Fitting an antibody Fv to a DUF6894 domain

This site asks a binder to deal with oily and charged surface at once. On the target, a DUF6894 domain-containing protein from Aureimonas, hydrophobic side chains from a helix and neighbouring strands lie among aspartates, glutamates and arginines. Covering the former risks stripping water from the latter, a cost that has to be repaid with suitable polar partners. All structures and binding outcomes here are predicted, and none has been measured.

The target sequence is MPRYFFQVSGDTLHVDREGRLLDDDEAAWSLAITSTGELLRDIDGRMPSRAEILTTVTNERGAALISLRFTAERFPPVMP

The starting Fv is VH: EVQLVESGGDLVKPGGSLKLSCAASGFTFSNYDMSWVRQTPDKRLEWVATILDDGVSTYYPDTVKGRFTISRDNAKNTLYLQMSSLKSEDTAMYYCTRPKGRNFLYGGIMAYWGQGTSVTVSS VL: NIMMTQSPSSLAVSAGEKVTMNCKSSQSLGKEGSLIIPLAWYQQKPGQSPKLLIYWASFRESGVPDRFTGSGSGTDFTLTISSVQTEDLAVYYCHQFLSYGSHTFGGGTKLEIK

Folding the sequences together gives this model.
Amino acid sequence: MPRYFFQVSGDTLHVDREGRLLDDDEAAWSLAITSTGELLRDIDGRMPSRAEILTTVTNERGAALISLRFTAERFPPVMP
Amino acid sequence: EVQLVESGGDLVKPGGSLKLSCAASGFTFSNYDMSWVRQTPDKRLEWVATILDDGVSTYYPDTVKGRFTISRDNAKNTLYLQMSSLKSEDTAMYYCTRPKGRNFLYGGIMAYWGQGTSVTVSS
Amino acid sequence: NIMMTQSPSSLAVSAGEKVTMNCKSSQSLGKEGSLIIPLAWYQQKPGQSPKLLIYWASFRESGVPDRFTGSGSGTDFTLTISSVQTEDLAVYYCHQFLSYGSHTFGGGTKLEIK
């Protein structure tokens, strides 16, 4: 089973130095998406007015395989 | 309902060996990383071991590395801790823990704890 | 190795009073403004296993009363109980979980109700 390394950056930093064994690149893709979705659900309304969360997945050779970028921006209300 | 039930704690002499078990139910065991945490007589909590859901990736603090082995049997929904070369400082209540969620961001959050099993190492 | 220091080691208050307890890490767990900080708080009542209260420094676990509030960043973290109830008698532990192989608990703060 190949090893994959998951990193989150932007408004927080998570560096995975040890990695996780997964069946294949598709399993890594699914986990990255599922993890990002779960995180966004938990943050909910706590999201800052401007936010960026970047999740990257690399393989054992250090090659970037997956990049998921979430950005949020709230604009001030338009005054009548 | 998530349930974790530890067993196998005993009184052993220094240098002895002991294998702890944790029976898991109420969730898909193979989807979760699992950990052991111990509470010493002075009430301090110490992380002891983690095994990822792949059943292969294991992590230990230096205090137990080389003496303790975490393992799991996904077919039996059971987590194990094999302890060897036991020392008096290994005397503690041993807890089995499951994280809050499956993904790597939640894996360190110890949301579920068993009742513990007591290990005493005394000459 | 990340050291975690809690203070005070014990305290006693009357029901209804506000309680603040502190946890300090030997290195930063995340900058101010971070949403995800690998710090959790646990409550252990007499004769019971630890119970998760707070995760990511400030997220309240489901079923935990609103009177429990976690805050802090960097190296300094706080658990606050806004109006202590008699059932809050427990030892409270902070916990860093920076990576799969990095877990440290603080020494605990024992809360007693007068």
């Amino acid at each position: 089973m190949p090893r994959y390394f998951f990193q989150v950056s932007g408004d927080t930093l998570h560096v995975d130095r040890e990695g996780r064994l997964l069946d294949d690149d598709e399993a890594a893709w699914s986990l990255a998406i599922t993890s990002t979705g779960e995180l966004l659900r938990d943050i909910d309304g706590r999201m800052p007015s401007r936010a960026e969360i970047l999740t990257t997945v690399t393989n054992e050779r250090g090659a970037a395989l997956i990049s998921l970028r979430f950005t949020a921006e709230r604009f001030p209300p338009v005054m009548p | 309902e998530v349930q974790l039930v530890e067993s196998g704690g005993d009184l052993v002499k220094p240098g002895g060996s002991l294998k702890l078990s944790c029976a898991a139910s109420g969730f898909t065991f193979s989807n979760y990383d699992m950990s052991w945490v111990r509470q010493t007589p002075d009430k301090r909590l110490e992380w002891v071991a983690t095994i990822l859901d792949d059943g292969v990736s294991t992590y230990y603090p230096d205090t137990v590395k080389g003496r303790f082995t975490i393992s799991r049997d996904n077919a039996k929904n059971t987590l194990y801790l094999q302890m060897s070369s036991l020392k008096s400082e290994d005397t503690a209540m041993y807890y089995c823990t499951r994280p809050k969620g499956r993904n790597f961001l939640y894996g360190g959050i110890m949301a579920y704890w068993g009742q513990g099993t007591s290990v005493t190492v005394s000459s | 190795n990340i050291m975690m220091t809690q203070s005070p080691s014990s305290l006693a208050v009357s029901a209804g009073e506000k309680v603040t307890m502190n946890c300090k890490s030997s290195q930063s767990l995340g900058k101010e403004g971070s949403l995800i900080i690998p710090l959790a708080w646990y409550q252990q009542k007499p004769g019971q296993s630890p119970k998760l209260l707070i995760y990511w420094a400030s997220f309240r676990e489901s079923g935990v009363p609103d009177r429990f509030t976690g805050s802090g960043s960097g190296t300094d973290f706080t658990l606050t109980i806004s109006s202590v109830q008699t059932e809050d008698l427990a030892v409270y532990y902070c916990h860093q979980f920076l990576s799969y192989g990095s877990h440290t608990f603080g020494g605990g703060t024992k809360l007693e109700i007068k």

Binder residues are marked HC for heavy chain or LC for light chain, and unmarked residues belong to the target. Numbering runs sequentially along each chain, without an antibody scheme.

In the starting model, CDR-H3 reaches from the strand residues Phe6, Val8 and His14 to the helix between Ser35 and Asp42. The light chain covers Leu39, Asp42, Ile43 and Arg46, while HC Asp33 and HC Asp53 form salt bridges with Arg20. Each step mutates the best design so far, the incumbent.

We begin with HC Asn103Val + HC Tyr106Lys in CDR-H3; the variant is predicted to bind about as strongly as the incumbent, which stays. The valine touches Arg20 and Leu31 where the asparagine lay against Ser35. The lysine replaces tyrosine's hydrogen bond to Asp42 with salt bridges to Glu38 and Asp42, but comes near the positive Arg41. Gains and costs may cancel, though the mutations cannot be judged separately.

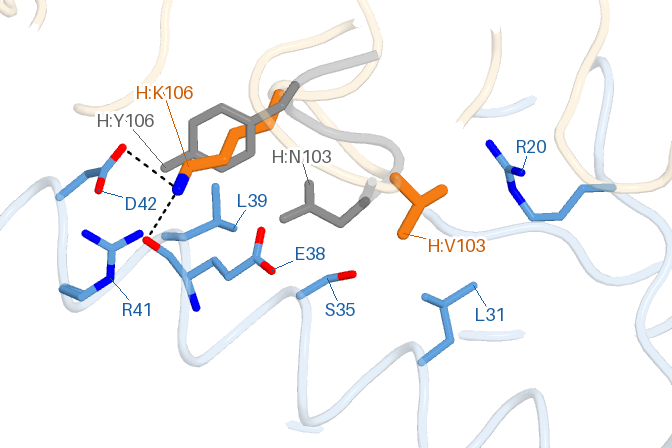
HC Asn103Val + HC Tyr106Lys near Arg20, Ser35, Glu38 and Asp42, with old side chains gray, new ones orange and target residues blue. These views use one predicted model apiece and draw its polar contacts as dashes; the discussion ignores those that don't recur across predictions.

It seems from the models that LC Tyr55Glu + LC Tyr100Thr binds less strongly than the incumbent, so both are dropped. In the framework, LC Tyr55 rested against Asp42 and hydrogen-bonded to it; glutamate puts a like charge there. In CDR-L3, threonine hardly reaches Glu18, which LC Tyr100 covered. Either the repulsion or the lost packing could be responsible.

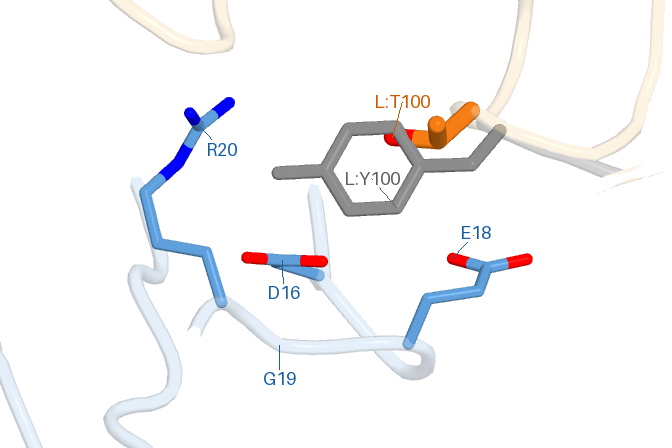
LC Tyr100Thr beside Asp16, Glu18, Gly19 and Arg20.

The binder bearing HC Leu105Phe performs like the incumbent in prediction, and leucine stays. This CDR-H3 side chain touched His14 and Leu39; the ring reaches Val8, Ser35, Thr36, Leu39 and Ile53. The pose shifts, however, parting HC Phe104 from His14 and HC Asp54 from Leu21. The extra bulk appears to redistribute packing without net gain.

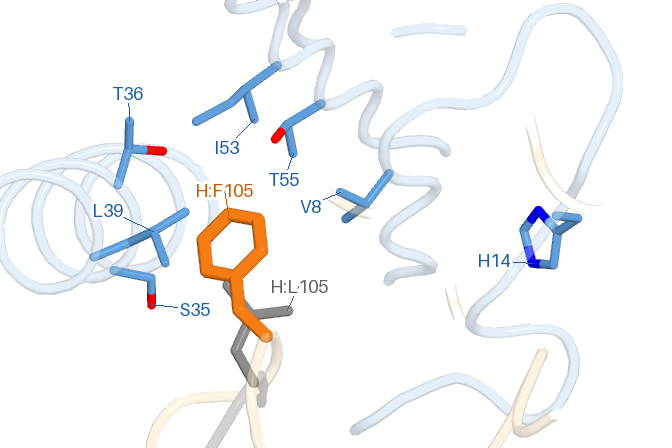
HC Leu105Phe among Val8, His14, Ser35, Leu39 and Ile53.

For LC Trp56Met in CDR-L2, computed binding is about as strong as the incumbent's, and the mutation is not adopted. Tryptophan lay on Leu39, whereas methionine finds no lasting partner. The Fv settles differently, with a new hydrogen bond from the HC Phe104 backbone to Ser35, which may help compensate.

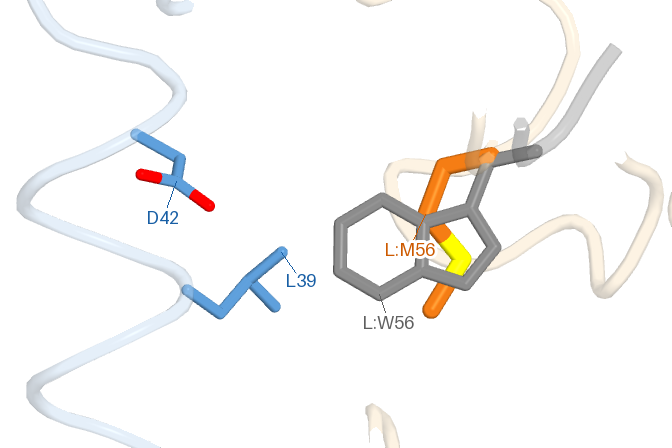
LC Trp56Met beside Leu39 and Asp42.

HC Tyr106Arg seems, as modelled, to bind about as strongly as the incumbent, so tyrosine remains. Its packing against Glu38 and Asp42 and its hydrogen bond to Asp42 give way to a salt bridge with that same aspartate. A cation is apparently a fair exchange for a phenol beside this acidic stretch of helix.

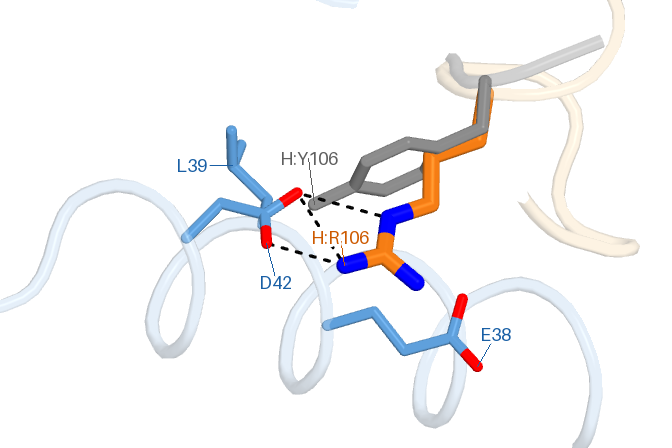
HC Tyr106Arg beside Glu38, Leu39 and Asp42.

The binder bearing LC Arg60Gln is predicted to match the incumbent, which is again retained. This CDR-L2 arginine only grazed Arg46, and glutamine makes no consistent contact. The position is probably too peripheral for its charge to matter much.

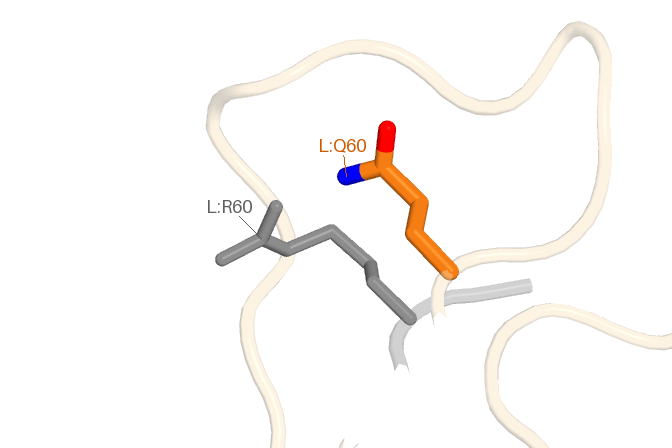
LC Arg60Gln, with no target residue near enough to draw.

With HC Asp33Ala + LC His103Trp, predicted binding is stronger than the incumbent's, and both mutations are carried forward. The alanine gives up the CDR-H1 salt bridge to Arg20, and neither side chain at LC 103, in CDR-L3, holds a target contact. Elsewhere, the backbones of HC Arg102 and HC Asn103 gain hydrogen bonds to Glu38, and HC Asn103 bonds to the Ser35 backbone. The benefit may be indirect, through a better-seated CDR-H3, but neither mutation can be credited alone.

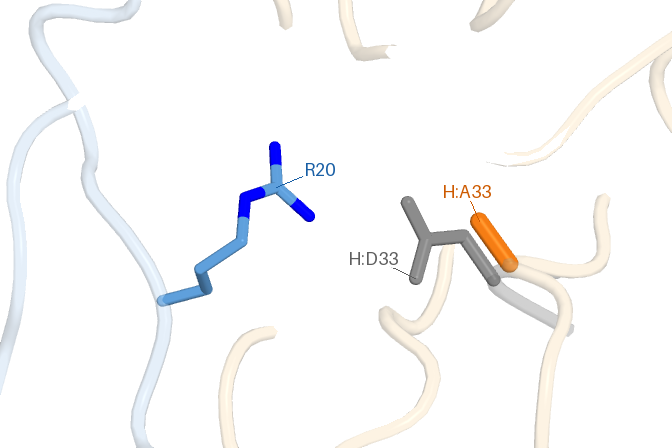
HC Asp33Ala beside Arg20.

It seems that HC Asp54Phe + LC Gly33Tyr has weaker predicted binding than the incumbent, and the pair is discarded. In CDR-H2, phenylalanine keeps the contact with Leu21 and adds Met1. In CDR-L1, tyrosine merely brushes Asp11, as glycine did. These contacts do not explain the decline.

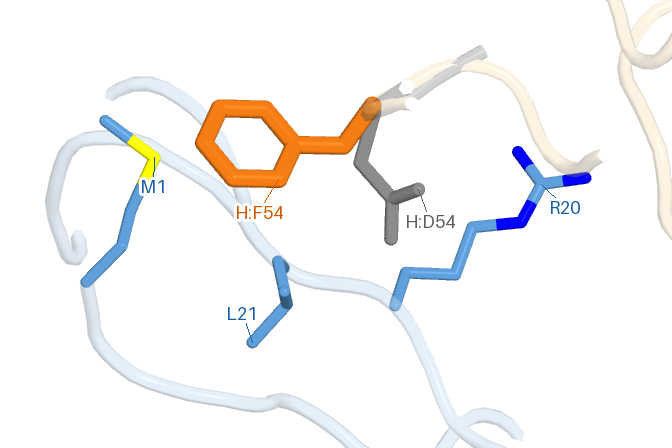
HC Asp54Phe near Met1, Arg20 and Leu21.

The binder bearing HC Tyr106Phe underperforms the incumbent in the calculation and is set aside. The ring still lies along the helix, but the hydrogen bonds to Asp42 and the Glu38 backbone disappear, and LC Ser58 lets go of Arg46. Since arginine was tolerated earlier, as was lysine in a pair, I infer that this position wants a hydrogen-bond donor more than an aromatic ring.

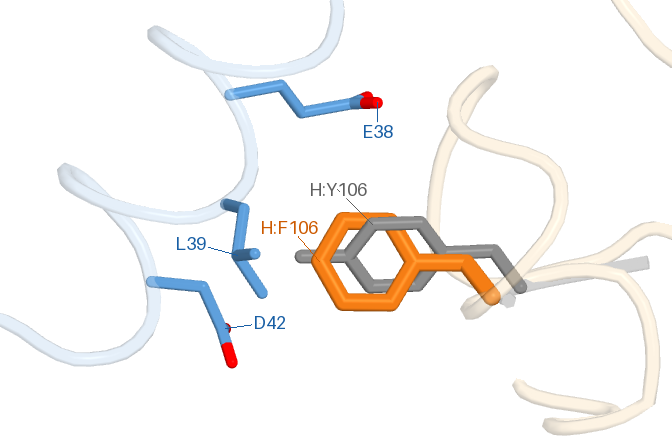
HC Tyr106Phe beside Glu38, Leu39 and Asp42.

For LC Phe59Trp in CDR-L2, computed binding is far weaker than the incumbent's, so phenylalanine stays. It rested on Arg46, and the larger indole extends over Asp42 and Ile43 too. Meanwhile HC Leu105 loses its packing against Leu39, HC Tyr106 against Glu38 and HC Asp54 against Leu21. Accommodating the indole may unsettle the heavy chain's fit.

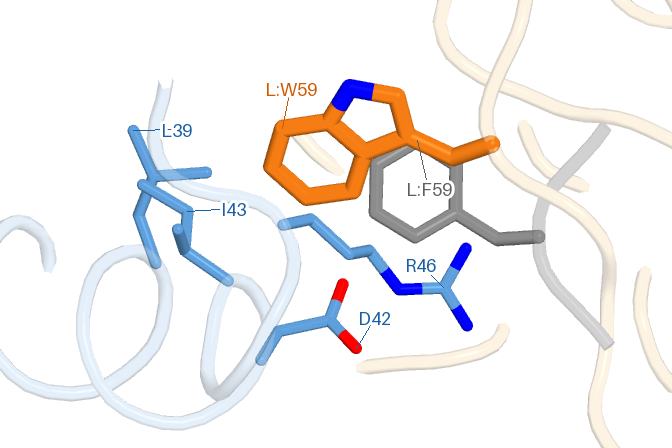
LC Phe59Trp near Leu39, Asp42, Ile43 and Arg46.

HC Asn103Tyr appears in the models to bind less strongly than the incumbent and is not kept. Tyrosine holds on to Ser35 and reaches Phe6 and Val8, but the hydrogen bonds to the Ser35 backbone and to Glu38 are gone. The added hydrophobic contact probably fails to repay those polar links to the helix.

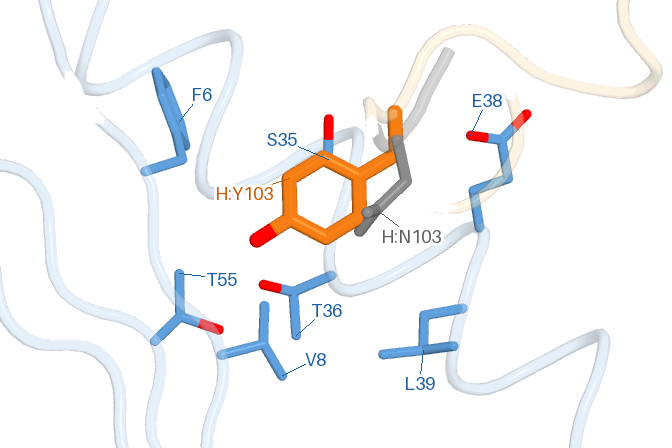
HC Asn103Tyr among Phe6, Val8, Ser35 and Glu38.

The binder bearing LC Lys31Asp is predicted to outperform the incumbent and takes its place. This CDR-L1 lysine only skimmed Asp11, and the aspartate has no settled contact, so direct interactions do not account for the gain. The charge reversal might act on the loop's conformation, but that is conjecture.

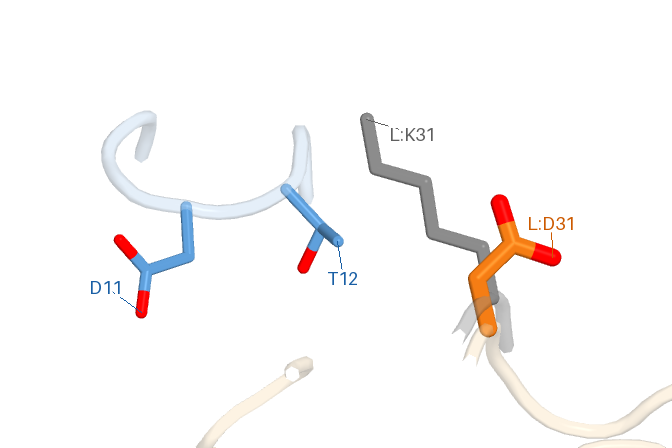
LC Lys31Asp near Asp11 and Thr12.

With LC Ile36Val, also in CDR-L1, expected binding is far weaker than the incumbent's, and isoleucine is retained. Valine makes a backbone hydrogen bond to Thr12 but lacks isoleucine's packing against His14 and Leu39. LC Ser58 also loses its bonds to Arg46. Removing just a methylene between strand and helix seems to alter how the light chain sits.

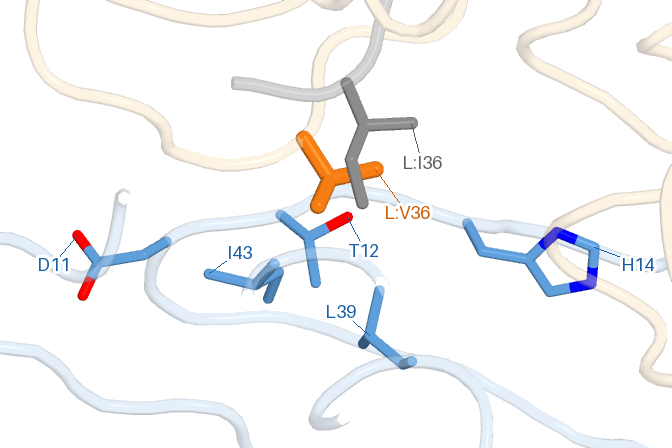
LC Ile36Val near Thr12, His14, Leu39 and Ile43.

It seems from prediction that HC Asp54Ser binds less strongly than the incumbent, so aspartate stays. It packed against Leu21 and hydrogen-bonded to its backbone, whereas serine only grazes Met1 and Leu21. Serine may be too short, and the earlier pair containing phenylalanine offers no sign that bulk alone would serve.

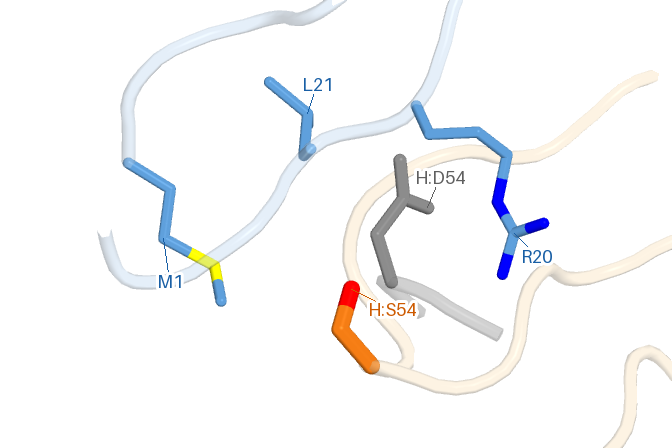
HC Asp54Ser near Met1, Arg20 and Leu21.

The binder bearing LC Tyr55Ser falls far below the incumbent in predicted binding and is dropped. Serine cannot reach Asp42, so both the ring's packing and its hydrogen bond vanish. HC Lys100 picks up a salt bridge to Asp42 without rescuing the variant. Together with the earlier pair containing glutamate, this suggests that the framework tyrosine is a working part of the interface.

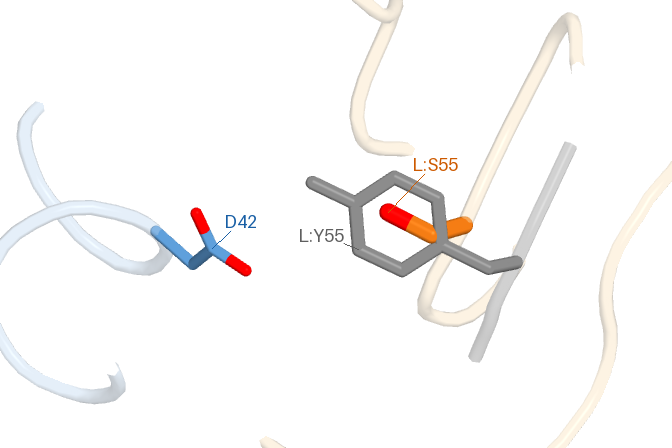
LC Tyr55Ser beside Asp42.

For LC Ser58Leu in CDR-L2, modelled binding is far weaker than the incumbent's, and serine remains. It held Arg46 through both backbone and side-chain hydrogen bonds, while leucine makes no stable contact. The bonds from HC Asp54 to Leu21 and HC Ser57 to Arg3 also go. A small polar residue probably allows an approach to Arg46 that a branched hydrocarbon cannot.

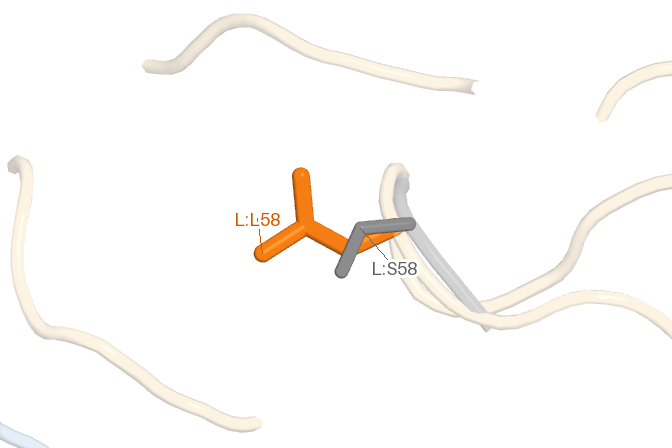
LC Ser58Leu, with the old binder laid onto the new pose and no target residue near enough to draw.

HC Lys100Arg seems, by computation, to bind more strongly than the incumbent and is carried forward. The CDR-H3 lysine scarcely reached Asp42, whereas arginine forms a salt bridge with it. HC Asn103 and HC Tyr106 also settle onto Leu39. The longer reach of the guanidinium and this added packing apparently outweigh the nearby positive Arg41 and the loss of LC Tyr55's hydrogen bond to Asp42.

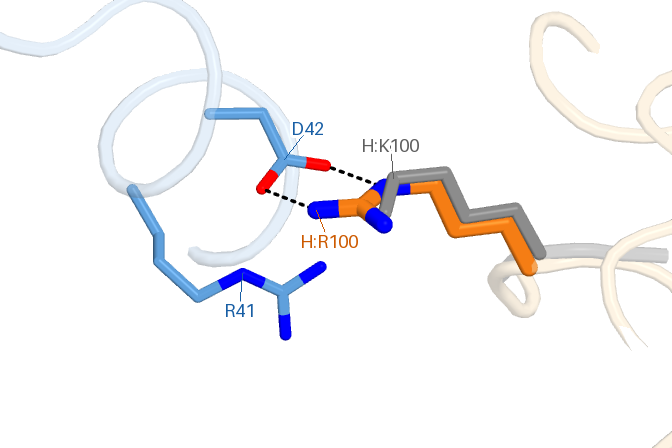
HC Lys100Arg beside Arg41 and Asp42.

The binder bearing HC Leu52Gln + HC Phe104Arg is predicted to underperform the incumbent and is not adopted. In CDR-H2, glutamine bonds to the Gly19 backbone, where leucine had only a glancing contact. In CDR-H3, arginine gains salt bridges to Asp16 and Glu18 and hydrogen bonds to His14 and the Val15 backbone, but loses phenylalanine's packing against Val8 and Val15. Desolvating a charge on this partly hydrophobic patch may cost more than those bonds return, though the glutamine could share the blame.

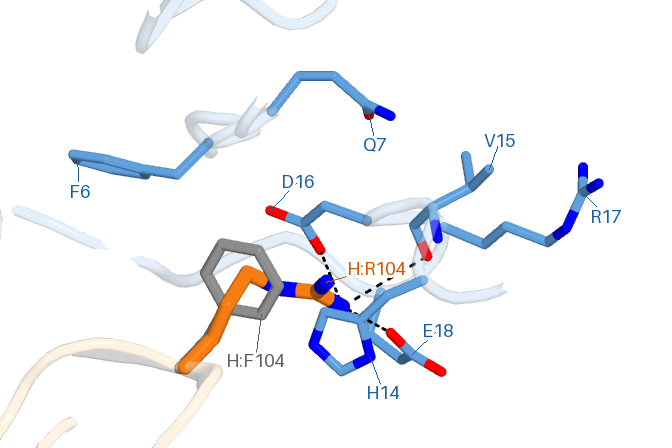
HC Phe104Arg among Phe6, His14, Val15, Asp16 and Glu18.

The best design overall carries HC Asp33Ala + HC Lys100Arg + LC Lys31Asp + LC His103Trp. It is predicted to bind far better than the starting Fv, and its interface is modelled with confidence.

Its sequence is VH: EVQLVESGGDLVKPGGSLKLSCAASGFTFSNYAMSWVRQTPDKRLEWVATILDDGVSTYYPDTVKGRFTISRDNAKNTLYLQMSSLKSEDTAMYYCTRPRGRNFLYGGIMAYWGQGTSVTVSS VL: NIMMTQSPSSLAVSAGEKVTMNCKSSQSLGDEGSLIIPLAWYQQKPGQSPKLLIYWASFRESGVPDRFTGSGSGTDFTLTISSVQTEDLAVYYCHQFLSYGSWTFGGGTKLEIK

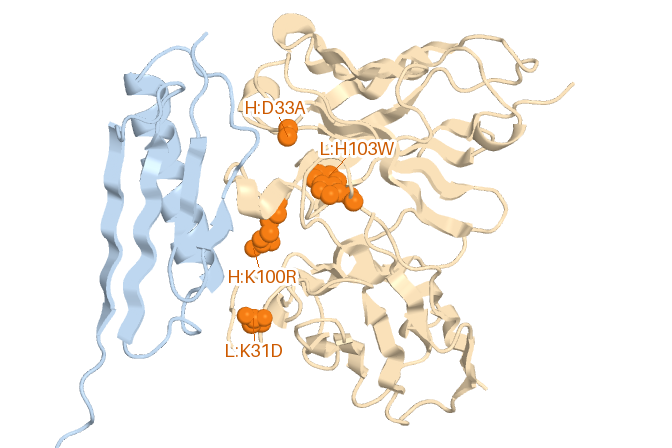
The final complex, with the target pale blue, the binder pale orange and side chains that differ from the start as orange spheres.

The predictions favor a binder that meets the acidic part of the helix with hydrogen-bond donors and positive charge. That means arginine at HC 100 for Asp42, and tyrosine at HC 106, where arginine is tolerated in the starting background. Asparagine at HC 103 ties the loop to Ser35 and Glu38. LC Tyr55 seems to matter chiefly for its packing on Asp42, since its hydrogen bond can be lost without a net penalty.

Across Phe6, Val8, His14 and Leu39, the models favor well-fitted hydrophobic side chains: HC Phe104, leucine or phenylalanine at HC 105, and especially LC Ile36. At the edges they favor LC Ser58 and LC Phe59 against Arg46, and HC Asp54 against Leu21. LC 56 and LC 60 look more forgiving, and some retained mutations make no direct contact, so positions just outside the interface deserve attention.

The changes to avoid, on these predictions, are shortening LC 36 or LC 55, enlarging LC 58 or LC 59, and leaving HC 106 without a donor. Extra packing or new salt bridges are no guarantee of improvement when they displace contacts that already fit.